The target is an AlpA family phage regulatory protein from Moraxella.

Target sequence: MTQDKPTTLPKDGMSRISQILPFLPIGKSTVWAWVKDGKFPAPIKLSPTVTVWRNSDIHDWLNAYGVQ

Starting nanobody (numbered sequentially along the chain, not by an antibody scheme): EVQLVESGGGLVQPGGSLRLSCAASGFTFKNYAMSWVRQAPGKGLEWVAVILAPGDLTDYVDSVKGRFTISRDNAKKSLYLQMNSLRAEDTAVYYCARVELGILGIPVSFGVRGQGTLVTVSS

A model of the two together, with the target as the first chain:
Amino acid sequence: MTQDKPTTLPKDGMSRISQILPFLPIGKSTVWAWVKDGKFPAPIKLSPTVTVWRNSDIHDWLNAYGVQ
Amino acid sequence: EVQLVESGGGLVQPGGSLRLSCAASGFTFKNYAMSWVRQAPGKGLEWVAVILAPGDLTDYVDSVKGRFTISRDNAKKSLYLQMNSLRAEDTAVYYCARVELGILGIPVSFGVRGQGTLVTVSS
């Protein structure tokens, strides 16, 4: 049984919800609730159907809330 | 050395309550998000709840929402789980765990955790 290699969220660029969720200690519905309440970084709408987050904002949030 | 020691488990009837505690040492507790995970007999680990480092933000698995409350006391380096309205399916060994960056695919089941405390919910 091989041990999985650690993966990291890139420090630059942008990522969609599916790419950031594995690094978050919360579920998808909580992400959206906390965006609404200002408790999670606001996403950027690149188009009506494409929503992303800056990776730097996600890293800053993780550090501020004790995910290291 | 990082240590997490869980306590407060026991035998309780359905509808009952228990309060679990976790004593942390060997790291700067207030800087880390913390979680409870559980393992039912013969099953894999299931994430139960998380509380962020300041203590103001929490999240829960759907099956325990409204019944369980995670809390922390950063001055006492302690994590808690208040479990109300317990059901037979809550029977498990409960582990206190430190949330770690970079663990993919199994939230909070990796990283530092204690020995666990057994909760048995039975008539």

All structures and effects here come from comparing computed models, and none is measured.

The first step is Leu52→Asp/Ala53→Val in the binder's CDR2, and predicted affinity decreases. In the starting design, Leu52 rests against the target's Trp34, Trp61 and Tyr65, while Ala53 makes a backbone-to-backbone hydrogen bond with that same tyrosine. The variant cannot be placed reliably on the target, so its new contacts are unknown. Putting a carboxylate into an aromatic patch is probably costly, and a branched valine might disturb the backbone pairing, but the two effects cannot be separated. The starting design remains the running best.

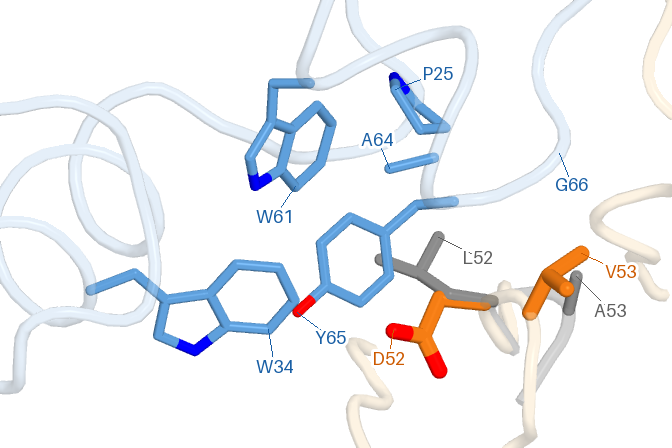
Leu52→Asp/Ala53→Val laid onto the earlier design's pose, with old side chains in gray, new ones in orange, and target residues including Trp34, Trp61 and Tyr65 in blue. In every panel, a dashed line is a polar contact in that particular model; the text goes by what most predictions agree on, which may be fewer bonds.

Ala33→Thr, a single edit in CDR1, is disfavored by the calculation. The alanine's backbone hydrogen-bonds to the backbone of target Gly66, and with threonine there is no dependable binding geometry. Threonine has the same main-chain groups, so the likely problem is space: where two backbones approach closely, even a modest branched side chain may not fit. Ala33 stays.

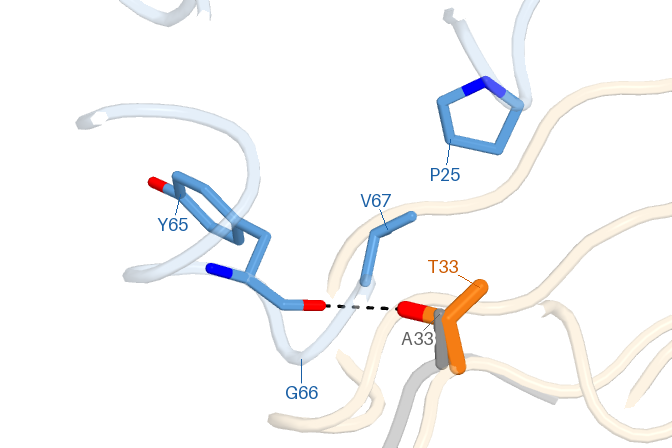
Ala33→Thr, shown with target Pro25, Tyr65, Gly66 and Val67.

With Leu101→Arg/Val108→Ile in CDR3, predicted affinity increases. Leu101 simply lies against target Val67 and Gln68. Arginine keeps those contacts, reaches target Leu62, and hydrogen-bonds to the target's His59 and Asn63 and to the backbone of His59 and Val67. Its long aliphatic stem can do much of a leucine's job while its tip donates hydrogen bonds. Meanwhile, Val108 has no consistent contact, whereas the slightly larger isoleucine meets the hydrophobic Phe23, Leu24 and Val67 of the target. Either edit could account for the gain, and both enter the running best.

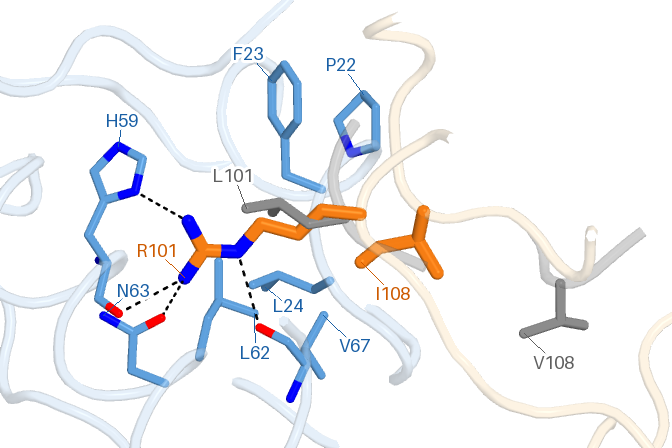
Leu101→Arg/Val108→Ile, with target residues including Phe23, Leu24, His59, Asn63 and Val67.

The next step, Ala53→Gly in CDR2 with Leu104→Gln in CDR3, is expected to reduce affinity sharply. In the running best, Ala53 pairs with the backbone of target Tyr65, and Leu104 has no persistent partner. The variant's position on the target is too uncertain to read. Glycine may loosen a stretch of loop that has to hold its shape for that hydrogen bond, although an indirect effect of the glutamine is also possible. Neither edit is kept.

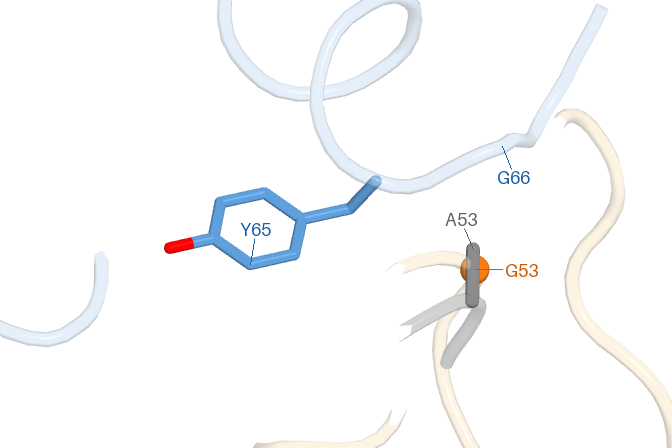
Ala53→Gly beside target Tyr65 and Gly66.

Glu100→Ser/Pro107→Gly, both in CDR3, is computed to be favorable. The contacts at the edited positions hardly explain why. Glu100 has no regular contact and serine only grazes target Val67 and Gln68, while glycine gives up most of the proline's packing against target Pro22 and Phe23. Nearby, however, binder Ile106 gains a contact with target Pro6. One reading is that removing a rigid proline, a negative charge or both lets the loop settle differently. The pair is carried forward.

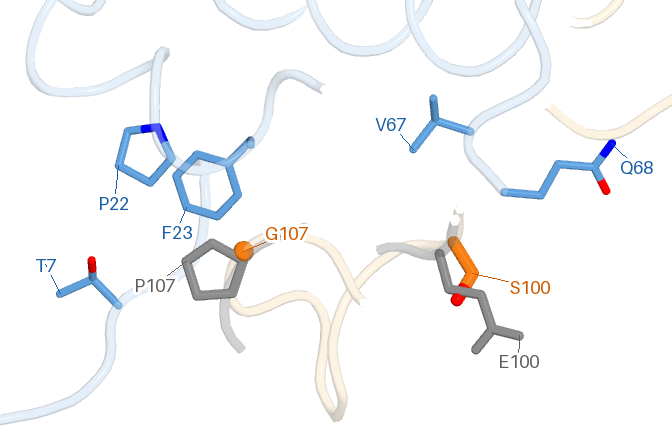
Glu100→Ser/Pro107→Gly, with target Thr7, Pro22, Phe23, Val67 and Gln68.

Asn31→Lys/Gly55→Asp, spanning CDR1 and CDR2, is expected to enhance affinity. Binder position 31 hydrogen-bonds to target Gln68 through its backbone both before and after. The visible change is at 55, where a glycine with no lasting contact becomes an aspartate that touches target Tyr65 and hydrogen-bonds to it. A carboxylate is a natural partner for a tyrosine hydroxyl, which makes this a plausible contributor, though the step does not isolate it. Elsewhere, binder Pro54 loses its packing against Tyr65, and Arg101 its packing against target Val67. Both edits join the running best.

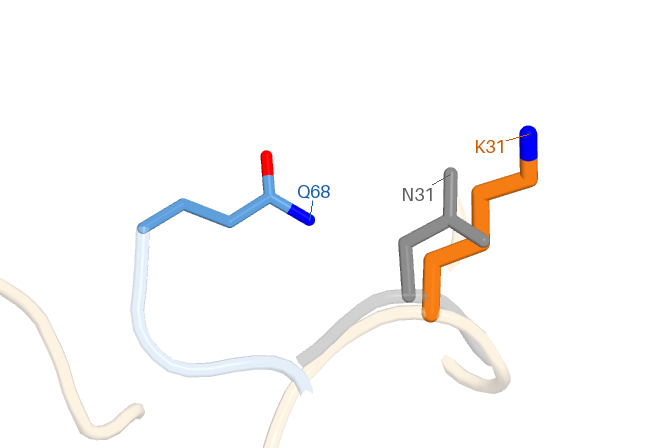
Asn31→Lys next to target Gln68.

The calculation strongly disfavors Val50→Ala/Leu104→Phe. In CDR2, both valine and alanine contact target Pro25, which binder Leu52 now touches as well. In CDR3, Leu104 brushes target Thr7 and Thr8, and phenylalanine brushes only Thr8. Such small differences do not account for so large a drop. Alanine may fill the space by the proline less well, or the aromatic ring may sit awkwardly in the loop. The running best is unchanged.

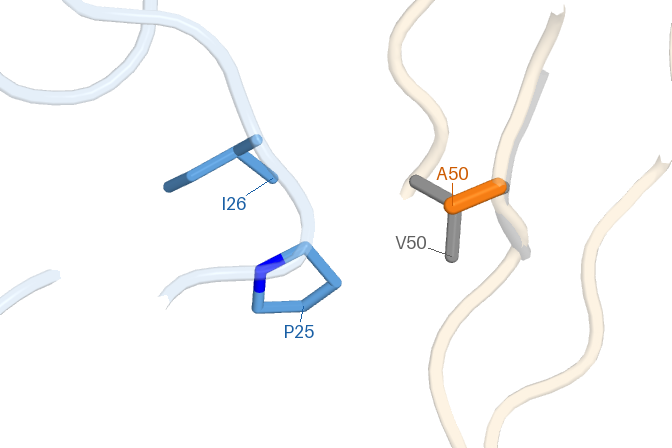
Val50→Ala, shown with target Pro25 and Ile26.

Asp55→Pro/Ser100→Arg is predicted to be harmful. Proline in CDR2 still lies against target Tyr65, but it cannot make the aspartate's hydrogen bond, and it restricts the backbone. Arginine in CDR3, for all its length, only skims target Val67 and Gln68, just as serine does. The pair thus appears to give up a polar interaction for nothing in return, and it is dropped.

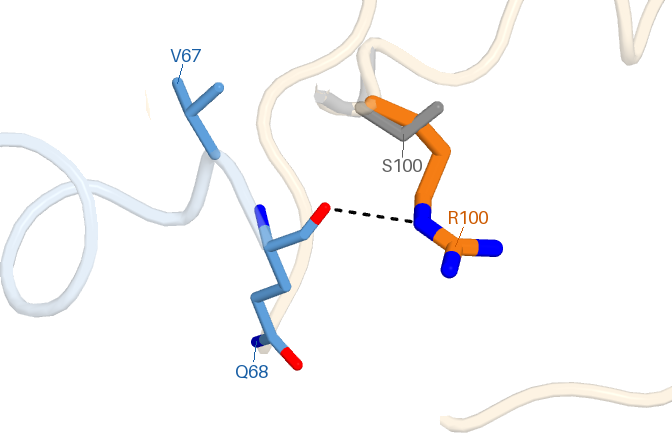
Ser100→Arg near target Val67 and Gln68.

After Leu57→Phe/Ile106→Arg, predicted affinity decreases steeply. Phenylalanine in CDR2 meets the same target residues as leucine does, namely Trp34, Lys39 and Tyr65. In CDR3, Ile106 lies against target Thr7 in this comparison, and arginine reaches both Pro6 and Thr7. No contact is lost, so the cause is unclear. A rigid ring may fit less comfortably than leucine, or a charge may be unwelcome at 106. Keeping the same neighbors evidently does not guarantee the same predicted affinity, and Leu57 and Ile106 are retained.

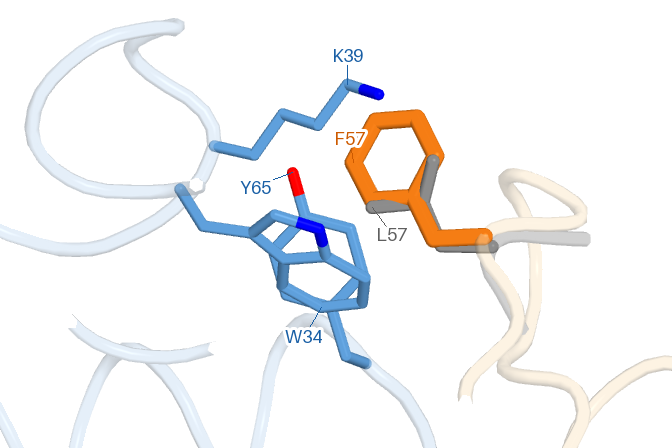
Leu57→Phe among target Trp34, Lys39 and Tyr65.

Lys31→Thr/Gly107→Ala is computed to be unfavorable. Threonine in CDR1 keeps the backbone hydrogen bond to target Gln68 and also bonds to it through its side chain, while binder Ala53 gains a backbone pairing with target Gly66. Against that, alanine in CDR3 loses the glycine's light touch on target Pro22 and Phe23. The added hydrogen bonds would suggest the opposite result, so the explanation may lie elsewhere, perhaps in a loop shape that glycine adopts more easily. The running best keeps Lys31 and Gly107.

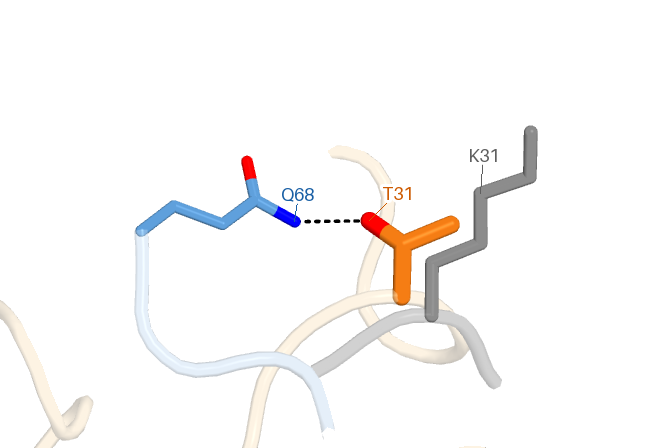
Lys31→Thr beside target Gln68.

Asp59→His/Gly105→Phe is expected to reduce affinity greatly. The binder's Asp59, in CDR2, sits against target Ile26 and Thr30 and hydrogen-bonds to Thr30 and the backbone of Gly27. A compact carboxylate is well suited to accepting bonds from a hydroxyl and a backbone amide. Gly105, in CDR3, makes glancing contact with target Thr7, Thr8, Leu9 and Phe23. No trustworthy arrangement emerges for the variant. Histidine may fail to reproduce the polar network, and phenylalanine may crowd a spot that previously held no side chain. Both are discarded.

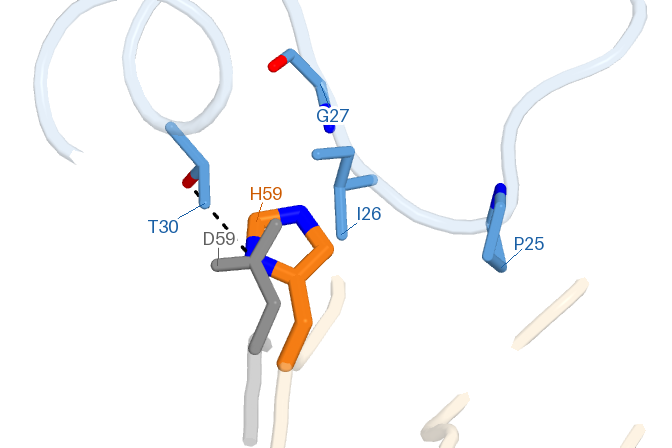
Asp59→His, with target Pro25, Ile26, Gly27 and Thr30.

For Asp55→Ile/Gly107→Gln, predicted affinity decreases. Like proline earlier, isoleucine touches target Tyr65 without hydrogen-bonding to it. Like alanine earlier, glutamine loses the faint contact with target Pro22 and Phe23. Binder Lys31 also loses its backbone bond to target Gln68, although Ala53 gains one to target Gly66. This fits a preference for aspartate at 55 and glycine at 107 without showing which matters more, and the running best keeps both of those residues.

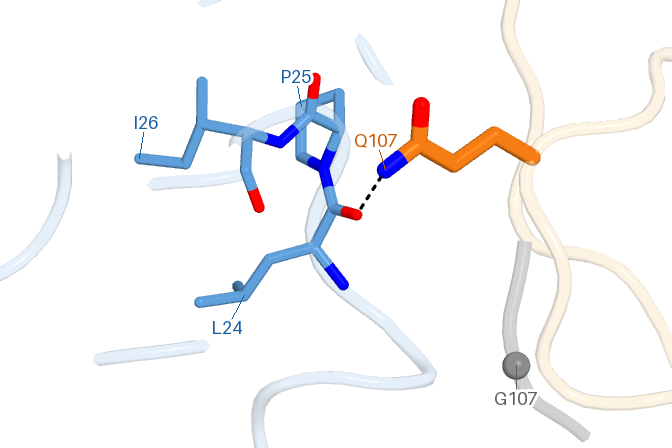
Gly107→Gln with the old binder laid onto the new pose, alongside target Leu24, Pro25 and Ile26.

Pro54→Lys, alone in CDR2, is predicted to be helpful. The proline only grazes target Ala64, whereas lysine lies against target Tyr65. Because nothing else is edited, the gain belongs to this substitution. A lysine's methylene chain can pack well along an aromatic ring, and removing proline may also relax the backbone between Ala53 and Asp55, both of which bond to that tyrosine. Lys54 goes into the running best.

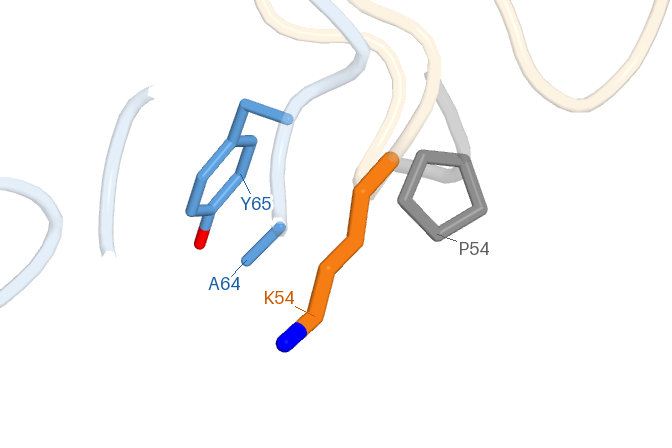
Pro54→Lys, shown with target Ala64 and Tyr65.

Ala33→Gln/Leu52→Asp is heavily disfavored by the calculation. It replaces both the small CDR1 residue paired with the backbone of target Gly66 and the CDR2 leucine seated against target Trp34, Trp61 and Tyr65. The variant has no well-defined placement, as in the earlier steps involving these positions. Extra bulk at 33 and a charge in the aromatic patch remain the likely reasons, and neither edit is adopted.

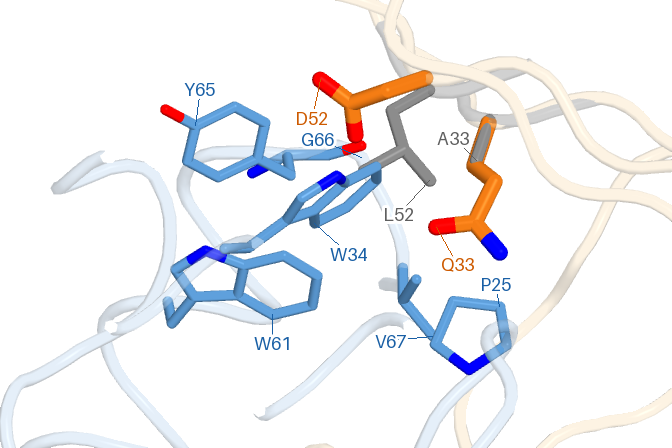
Ala33→Gln/Leu52→Asp laid onto the earlier design's pose, with target residues including Trp34, Trp61, Tyr65 and Gly66.

The step Val99→Pro/Gly107→Gln, within CDR3, is computed to be unfavorable. Val99 makes a hydrophobic contact with target Val67, while proline only brushes Val67 and Gln68. Glutamine again finds no stable partner in place of the glycine's slight contact with target Pro22 and Phe23. Binder Lys31 also loses its bond to target Gln68, as it does in the other variant containing Gln107, which hints that this substitution shifts how the binder sits. Val99 and Gly107 stay.

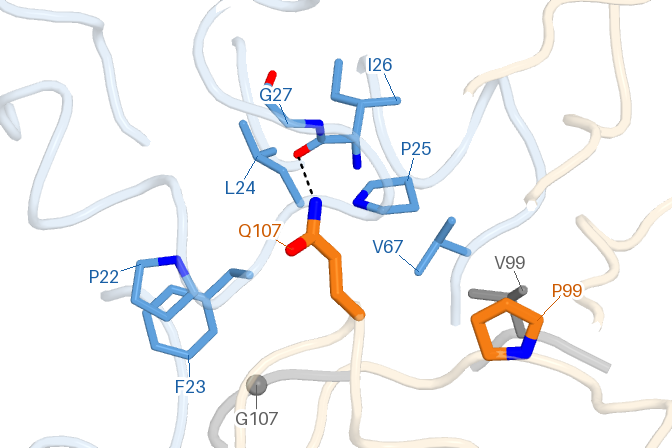
Val99→Pro/Gly107→Gln, with the target's Pro22 to Gly27 stretch and Val67.

Asp59→Phe/Arg101→Val is predicted to be very harmful. Phenylalanine in CDR2 still contacts target Ile26 and Thr30, but the hydrogen bonds to Gly27 and Thr30 are gone. Valine in CDR3 touches target Phe23 and Leu62, but lacks the arginine's bonds to the target's His59, Asn63, Val67 and Gln68. Binder Lys31 and Ile106 also lose their respective links to target Gln68 and Pro6. Hydrophobic contact seems a poor replacement for these polar networks, though the loss cannot be divided between the edits. Neither is kept.

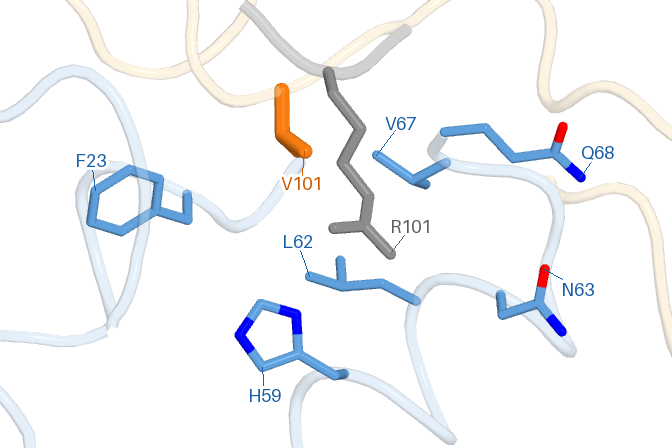
Arg101→Val, with target Phe23, His59, Leu62, Asn63, Val67 and Gln68.

The best design overall carries Asn31→Lys/Pro54→Lys/Gly55→Asp/Glu100→Ser/Leu101→Arg/Pro107→Gly/Val108→Ile. Its predicted affinity is far higher than that of the starting nanobody, and its interface is modelled with confidence.

Final sequence: EVQLVESGGGLVQPGGSLRLSCAASGFTFKKYAMSWVRQAPGKGLEWVAVILAKDDLTDYVDSVKGRFTISRDNAKKSLYLQMNSLRAEDTAVYYCARVSRGILGIGISFGVRGQGTLVTVSS

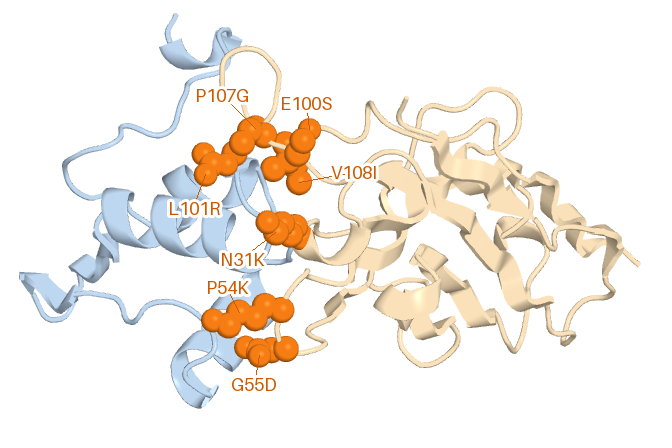
The whole final complex, with the target in pale blue, the binder in pale orange, and side chains that differ from the start as orange spheres.

For this target, the predictions favor a binder that covers the aromatic patch of Trp34, Trp61 and Tyr65 and hydrogen-bonds along the C-terminal residues. On the binder, that means leucines at 52 and 57, with Lys54 and a hydrogen-bonding Asp55 around target Tyr65. Alanines suit 33 and 53, where the backbones pair. The favored polar anchors are Asp59, facing target Gly27 and Thr30, and Arg101, reaching target His59 and Asn63. Aliphatic side chains supply the remaining packing: Val50 against target Pro25, Val99 against Val67, Ile106 against Pro6, and Ile108 against Phe23 and Pro25. Small residues appear to suit binder positions 100 and 107, despite making little contact.

The predictions disfavor designs with added bulk at binder position 33, a charge at 52, or side chains that give up the hydrogen bonds at 55, 59 and 101. Every variant introducing phenylalanine also fares much worse, although each has a second edit. Only Ala33→Thr and Pro54→Lys are tested alone, so the other preferences are inferences from paired edits and modelled contacts.